# Side-chain swaps in a minibinder against the FMN reductase NtaB

Target, the alphaproteobacterial NADH-dependent FMN reductase NtaB: MNAFDPTQDARAFRDALGAYATGVTVVTVPSADGPIGITANSFASVSLDPPLVLWSPAKSSKRFNYFTGAKHFAIHVLDAHQKQLCDGFTKNKSAFDGFDVSMNENNVPLIEGCLARFECSLHAEHDAGDHTIIIGQVTRAQSRDGLPLLFQSGKFVSLKG

Starting binder, 87 residues: MTAKEATEAYMGEVSGLFQQGYDADAPVMKVAEDFEAALRELKKEVGGFSDTDREYIREALRFIYAAADVSEAEAERRVDAFLRTVR

Folding the sequences together gives this model.
Amino acid sequence: MNAFDPTQDARAFRDALGAYATGVTVVTVPSADGPIGITANSFASVSLDPPLVLWSPAKSSKRFNYFTGAKHFAIHVLDAHQKQLCDGFTKNKSAFDGFDVSMNENNVPLIEGCLARFECSLHAEHDAGDHTIIIGQVTRAQSRDGLPLLFQSGKFVSLKG
Amino acid sequence: MTAKEATEAYMGEVSGLFQQGYDADAPVMKVAEDFEAALRELKKEVGGFSDTDREYIREALRFIYAAADVSEAEAERRVDAFLRTVR
């Protein structure tokens, strides 16, 4: 394996990033156009005190403006059996039909049955090249037992449980 | 490589781009172009696509165009046009 300059080989850089296995999330917000969601795998924990998490939408995303500046949002960690949620929000920002959805006190869409869910208030936003890092303070969290939906090297993979 | 294997590979690439936030038209549309090019080469090797294969291709292209925020009507037009070229 040979080292490379990531500014000279974008494909090799994306391949290297893919070696890091991630979970899969759907992030939801309210909007004037109704509930909006987006599939993303940029989720990370940040802090326990205060309880902070992050994710990062691309500035070029057609959904970007729904999420930047949003005072409240929710991050849903998907279960191994929820690939249809992943695909749904990849295809359609408004793919809530067919899923069990409620609204919280801030009108944030909440998708039921996920492995974990973090309801957030906006803590900070930071410019990060072609992305914006969105940090949320978690005001309500839930989780359950189960196996996560995982993504690595362009493939959905499974844990042996 | 079968048509099903090709569709699965290109759909995985779109899913990865989208999850990393690279859902802008140009990156995802490039995957669509590469997929169509790969299918044209595969057709030369296998001589044609079955109805089952054509359905896999249709669903994959629909997925890719939707991820690029192409309207359903325009996506259908593009898919139909492509499938005519690989009869």

The site on the target combines a largely nonpolar patch (Val24, Thr39, Ala40, Phe151, Phe156) with charged and polar surroundings. These include helical Arg11 and Arg14, a helical stretch from Asp87 to Lys91, a loop carrying Ser61, Lys62 and Arg63, and Asn41, Asp130 and His131. The binder meets this surface mainly with helix 1, the following loop and helix 3.

All structures here are computed, and each swap's effect is inferred from how a model scores the interface, without any measurement. Every swap is made in the binder and compared with the current lead, initially the starting design.

## Aspartate 23 to glutamate

Changing aspartate 23 to glutamate is predicted to weaken binding. Asp23, in the loop after helix 1, rests against the target's Ser61 and hydrogen-bonds to it. With glutamate, the model cannot place the binder confidently. The charge is unchanged, so the extra methylene may carry the carboxylate past its partner.

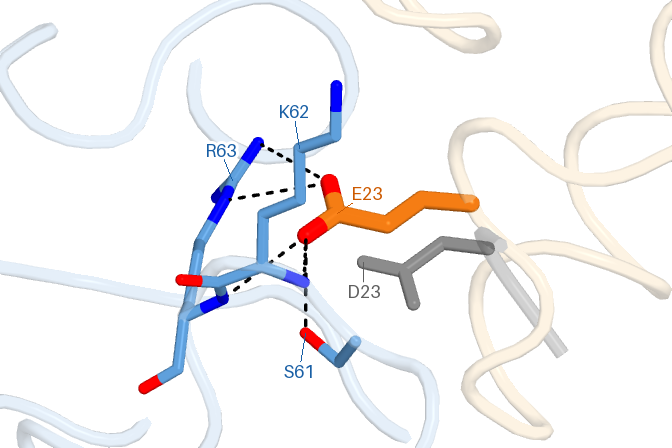
Aspartate 23 to glutamate beside the target's Ser61, Lys62 and Arg63, with the old side chain gray, the new one orange and target residues blue. Here and below, any dashes link polar atoms that lie close in one sampled model; the text follows the consensus of the predictions, so the two can differ.

## Leucine 17 to methionine

Swapping leucine 17 for methionine gives a poorer predicted binder. Leu17, on helix 1, lies against the target's Arg14, and the variant has no reliable docked position. A compact, branched side chain may suit the arginine's aliphatic stem better than a flexible one.

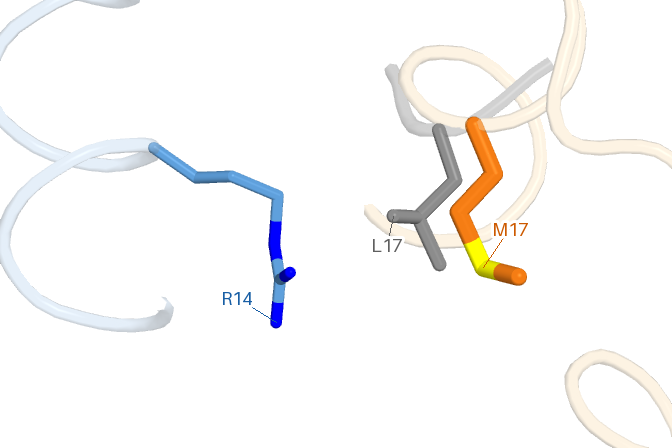
Leucine 17 to methionine, with the target's Arg14.

## Glutamine 19 to leucine

The change from glutamine 19 to leucine is predicted to be highly advantageous. From helix 1, Gln19 reaches the target's Val24, Thr39, Ala40, Asn41 and Phe151, and forms a backbone-to-backbone hydrogen bond with Asn41. Leucine keeps all of this except the Val24 contact. The gain probably comes from replacing an amide, which is costly to strip of water, with hydrocarbon in mostly nonpolar surroundings. This design becomes the current lead.

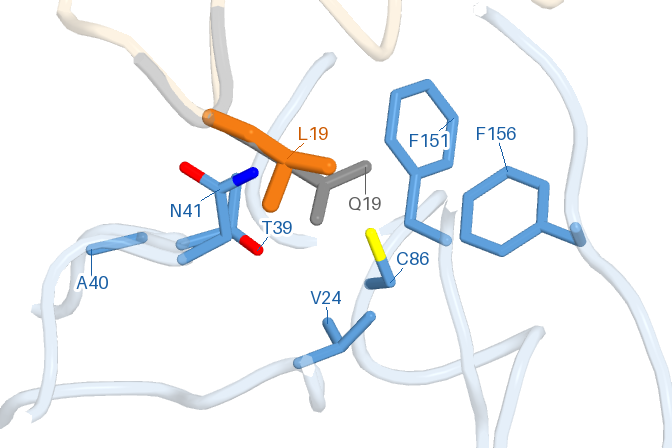
Glutamine 19 to leucine among target residues including Val24, Thr39, Ala40, Asn41 and Phe151.

## Phenylalanine 63 to leucine

Replacing phenylalanine 63 with leucine has a strongly negative predicted effect. The ring extends from helix 3 across the target's Asp87, Thr90 and Lys91, and without it no dependable binding arrangement emerges. Leucine is also hydrophobic, but presumably lacks the breadth to cover this stretch of helix.

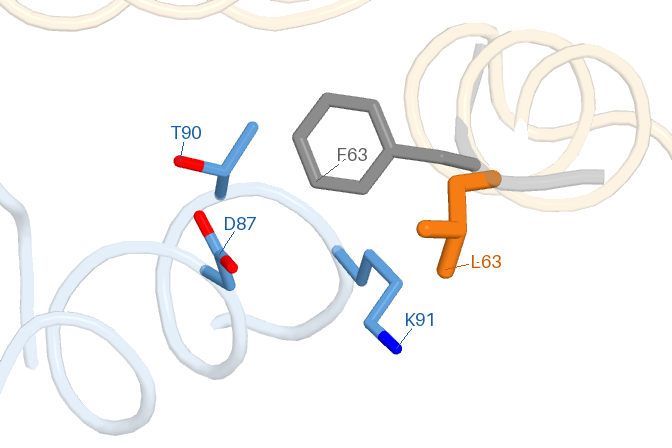
Phenylalanine 63 to leucine, with the variant laid onto the earlier design's pose beside the target's Asp87, Thr90 and Lys91.

## Alanine 38 to serine

Alanine 38 to serine is predicted to be tolerated, with essentially no change. Neither residue at this helix 2 position makes a persistent contact with the target, so the hydroxyl has little to offer the interface. The current lead keeps alanine.

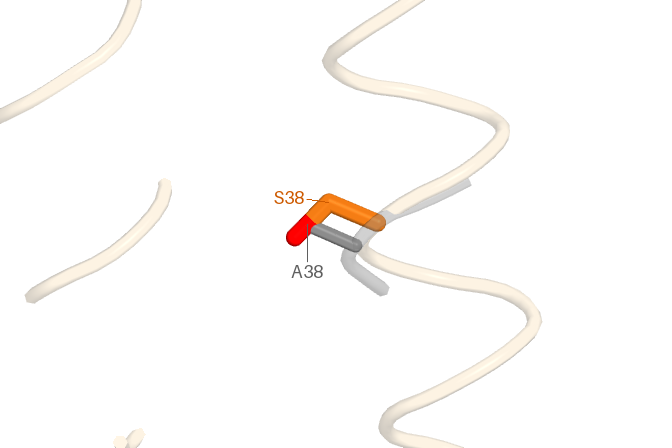
Alanine 38 to serine, with no target residue close enough to draw.

## Glutamine 20 to histidine

With glutamine 20 changed to histidine, the design is inferior by the score. In the current lead, Gln20 on helix 1 hydrogen-bonds to the target's Asn41 and uses its backbone to bond to His131. Histidine retains only the backbone bond. Its rigid ring probably cannot position a polar atom as the flexible amide does.

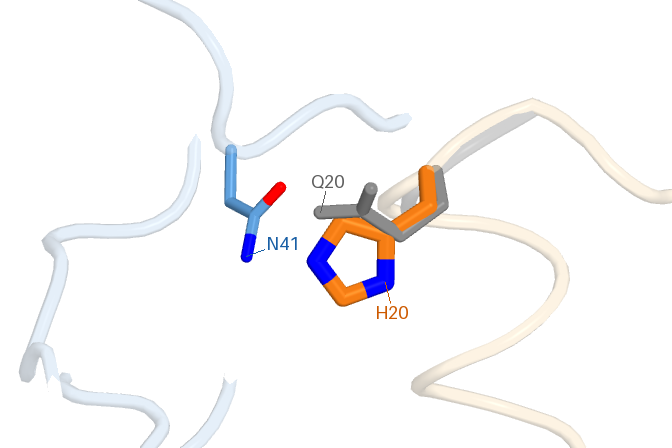
Glutamine 20 to histidine, next to the target's Asn41.

## Leucine 19 to threonine

Turning leucine 19 into threonine is predicted to be severely damaging. Leucine sits against the target's Thr39, Ala40, Asn41 and Phe151, whereas the threonine design finds no convincing placement. Threonine is shorter, partly polar and less comfortable in a helix, so it likely underfills the patch and may disturb the backbone bond to Asn41.

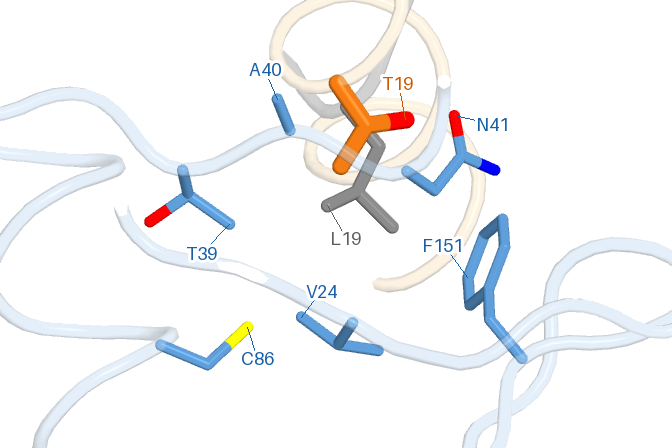
Leucine 19 to threonine, with target residues including Thr39, Ala40, Asn41 and Phe151.

## Glycine 12 to leucine

Substituting leucine for glycine 12 is predicted to weaken binding. Gly12, on helix 1, only grazes the target's Phe151 and Gly154, while leucine presses against Lys155 and Phe156. Farther away, binder Asp25 gains packing with the target's Lys62, but binder Asp23 loses its hydrogen bond to that lysine's backbone. The added bulk may shift the binder enough to outweigh the new contacts.

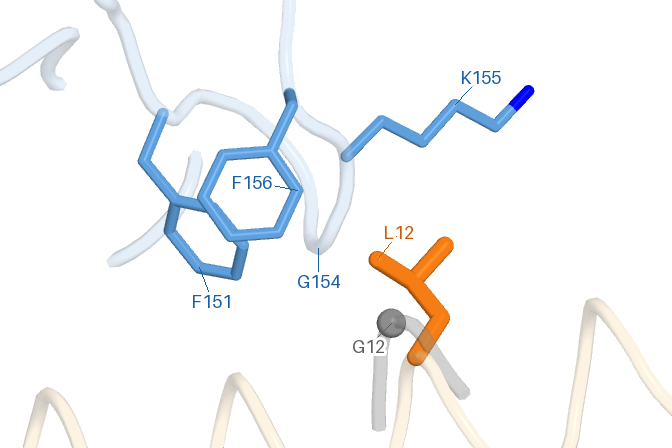
Glycine 12 to leucine near the target's Phe151, Gly154, Lys155 and Phe156.

## Phenylalanine 18 to arginine

Phenylalanine 18 to arginine yields a much poorer predicted binder. Phe18, on helix 1, leans on the target's Thr90. Arginine keeps that contact and adds a hydrogen bond to the Thr90 backbone, but brings positive charge close to the target's Arg63. Binder Tyr22 also loses its packing against the target's Asp130. Repulsion plausibly contributes, along with the loss of a compact nonpolar ring.

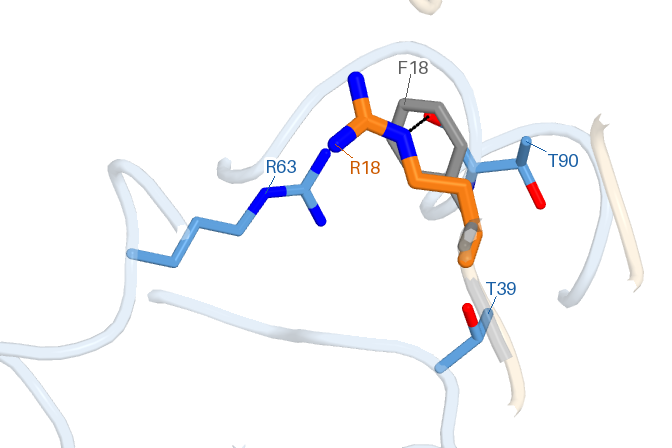
Phenylalanine 18 to arginine, with the target's Thr39, Arg63 and Thr90.

## Glutamine 20 to asparagine

The predicted effect of shortening glutamine 20 to asparagine is negative. Both hydrogen bonds, to the target's Asn41 and His131, survive, but binder Asp23 loses its bond to the backbone of the target's Lys62. The shorter amide may reach Asn41 only by pulling the adjoining loop out of position. Taken with histidine, this suggests that glutamine's reach matters.

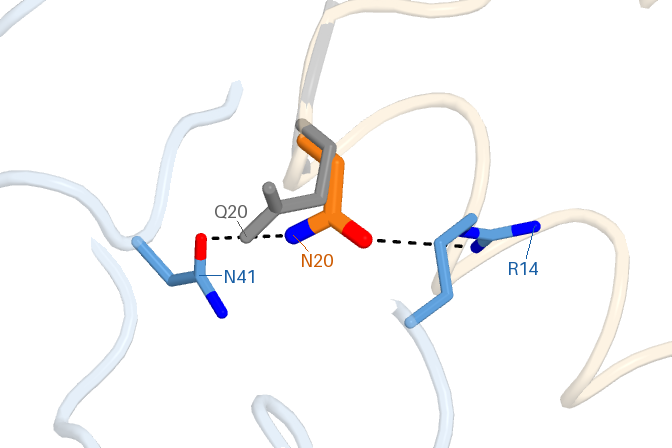
Glutamine 20 to asparagine, with the target's Arg14 and Asn41.

## Phenylalanine 18 to tyrosine

Changing phenylalanine 18 to tyrosine is predicted to be damaging. The ring still meets the target's Thr90, and the residue gains a hydrogen bond to its backbone, so the contacts alone do not explain the decline. The hydroxyl may crowd the site, or cost more to remove from water than the bond repays.

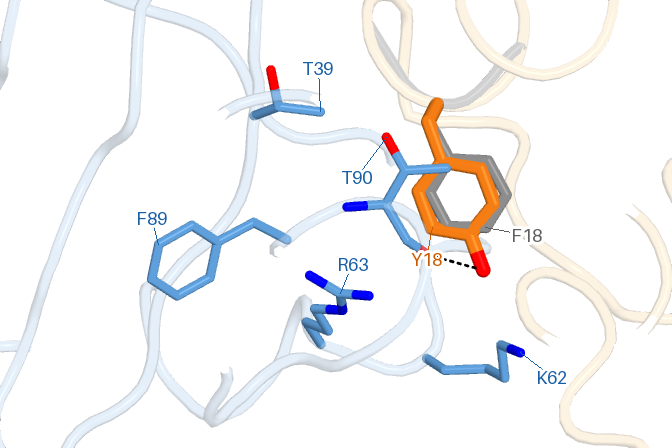
Phenylalanine 18 to tyrosine among target residues including Arg63, Phe89 and Thr90.

## Aspartate 23 to asparagine

Aspartate 23 to asparagine is inferior by the score. In the current lead, Asp23 hydrogen-bonds to the target's Ser61 and the Lys62 backbone; asparagine merely brushes Ser61. Binder Tyr22 also loses its hydrogen bond and packing with the target's Asp130, though binder Leu19 picks up the target's Phe156. Since glutamate fares poorly too, this basic target loop seems to need both aspartate's charge and its length.

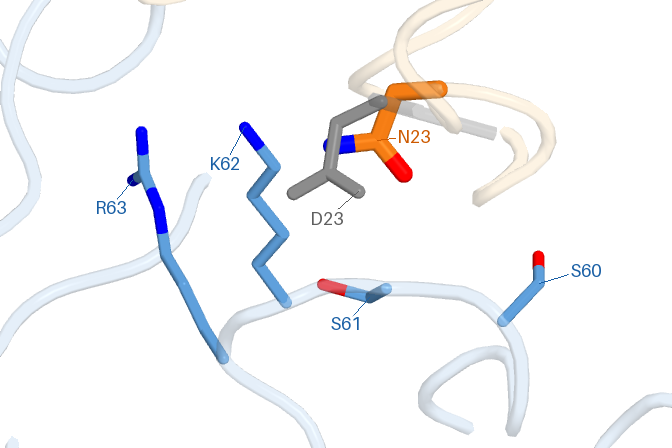
Aspartate 23 to asparagine beside the target's Ser60, Ser61, Lys62 and Arg63.

## Phenylalanine 18 to tryptophan

Enlarging phenylalanine 18 to tryptophan is predicted to weaken binding greatly. The indole keeps the contact with the target's Thr90 and adds one with Arg63, which gives no obvious reason for such a drop. However, arginine, tyrosine and tryptophan all extend farther than phenylalanine and carry polar groups, suggesting a confined space suited to a plain ring.

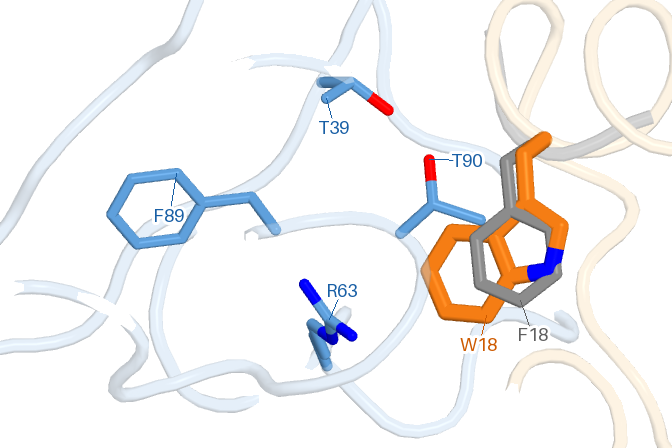
Phenylalanine 18 to tryptophan, with the target's Thr39, Arg63, Phe89 and Thr90.

## Leucine 17 to tyrosine

Exchanging leucine 17 for tyrosine produces a poorer predicted binder. Leucine touches the target's Arg14 only lightly in the current lead, and tyrosine makes fuller contact, so the loss is not evident from the contacts. As methionine also does worse, leucine's shape or its support for helix 1 may count for more than contact area.

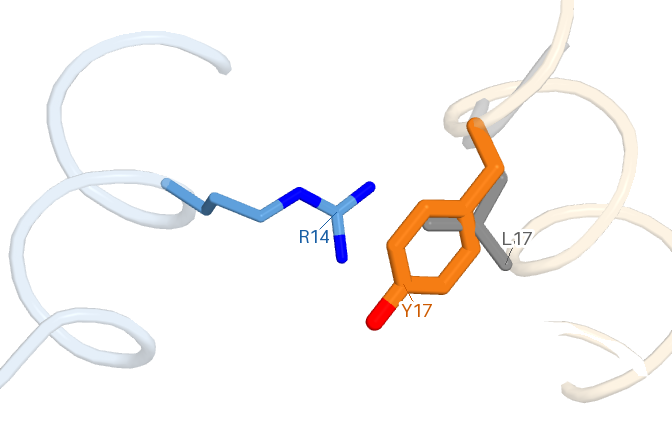
Leucine 17 to tyrosine, alongside the target's Arg14.

## Proline 27 to threonine

The swap of proline 27 to threonine is predicted to strengthen binding. Neither residue, near the start of helix 2, engages the target consistently, so any explanation is indirect. Releasing proline's backbone constraint may let the preceding loop, which carries binder Tyr22 and Asp23, settle better. This design becomes the current lead, carrying both Leu19 and Thr27.

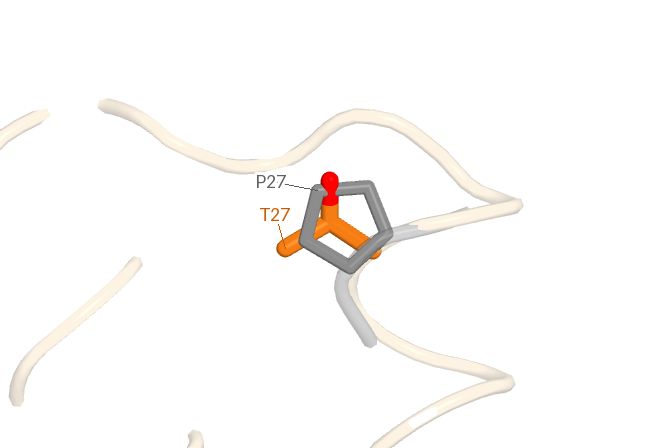
Proline 27 to threonine, with no target residue near enough to show.

## Glutamate 13 to aspartate

Trimming glutamate 13 to aspartate has a negative predicted effect. Glu13, on helix 1, forms salt bridges with the target's Arg11 and Arg14. Aspartate keeps the Arg11 bridge but has only a backbone hydrogen bond to Arg14, and new contact between binder Ser15 and the target's Phe151 does not compensate. Glutamate's extra length apparently lets one carboxylate serve both arginines.

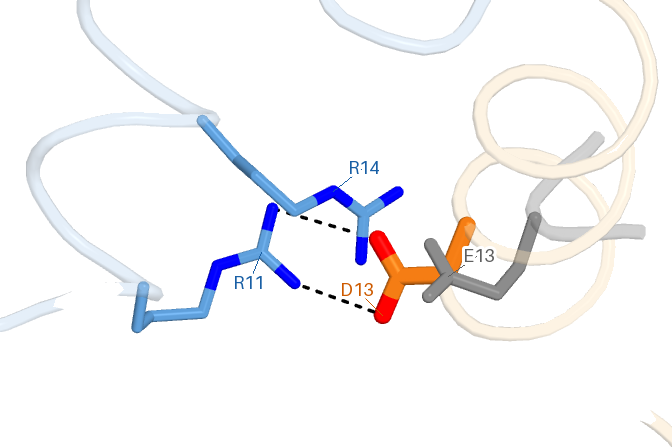
Glutamate 13 to aspartate, with the target's Arg11 and Arg14.

## Alanine 67 to phenylalanine

With alanine 67 changed to phenylalanine, the design is far inferior by the score. Ala67, on helix 3, just skims the target's Lys62, Thr90 and Lys91. The new ring sits against Thr90, but binder Phe63 loses the target's Asp87 and Thr90, and binder Ala66 loses Lys91. On helix 1, Ser15 and Leu19 gain contacts with the target's Phe151 and Phe156, respectively. The ring seems to act as a wedge, tipping helix 3 away.

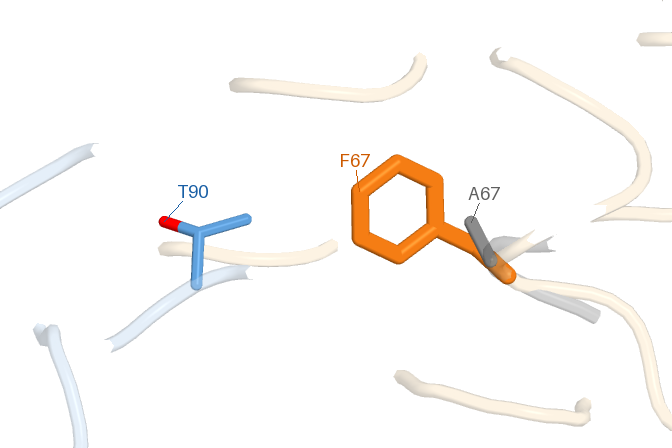
Alanine 67 to phenylalanine beside the target's Thr90, with the old binder laid onto the new pose.

## Glycine 12 to serine

Glycine 12 to serine leaves predicted binding about the same. Like glycine, serine makes only glancing contact with the target's Phe151 and Gly154, and it also brushes Phe156. There appears to be room for a small side chain, though leucine's bulk is unwelcome. The current lead keeps glycine.

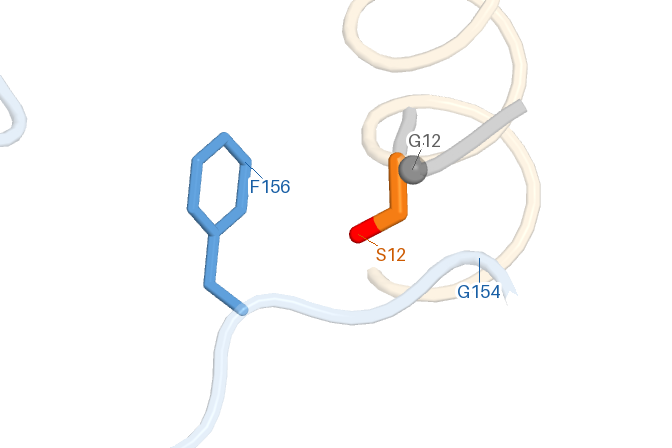
Glycine 12 to serine near the target's Gly154 and Phe156.

## The final design and what the target wants

The best design carries two swaps, glutamine 19 to leucine and proline 27 to threonine. It is a far better predicted binder than the start, with a confidently modelled interface.

Final binder: MTAKEATEAYMGEVSGLFLQGYDADATVMKVAEDFEAALRELKKEVGGFSDTDREYIREALRFIYAAADVSEAEAERRVDAFLRTVR

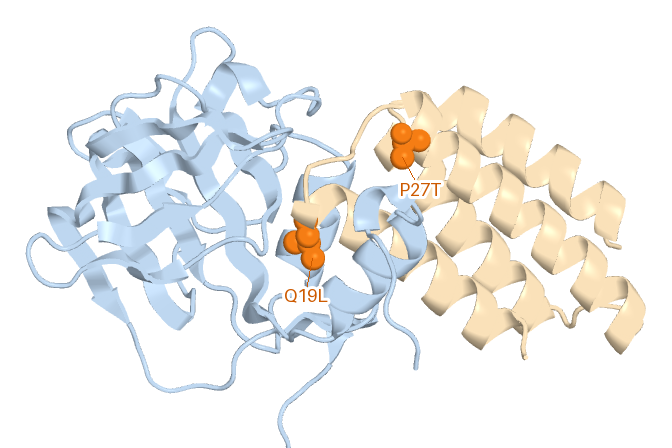
The final complex, with the target pale blue, the binder pale orange and the side chains that differ from the start as orange spheres.

The predictions favor a nonpolar anchor surrounded by polar groups of the right length. Leucine at binder position 19 covers the target's Thr39, Ala40 and Phe151 while its backbone bonds to Asn41. Phenylalanines at binder positions 18 and 63 flank the target's Thr90, and leucine is preferred at 17, beside the target's Arg14.

Around these, the predictions favor binder Glu13 for the target's Arg11 and Arg14, Gln20 for its Asn41, and Asp23 for its Ser61 and Lys62. In the final model, binder Asp25 and Asp69 also form salt bridges with Lys62, while binder Tyr22 meets the target's Asp130 and His131, although these three binder positions are untested. Away from the interface, threonine is favored over proline at binder position 27.

The changes to avoid, by these predictions, are bulk at binder positions 12 and 67, a polar side chain at 19, a smaller one at 63, and a longer or positively charged one at 18. Even conservative swaps at 13, 20 and 23 carry a predicted cost, and an extra contact helps little if it displaces those already in place.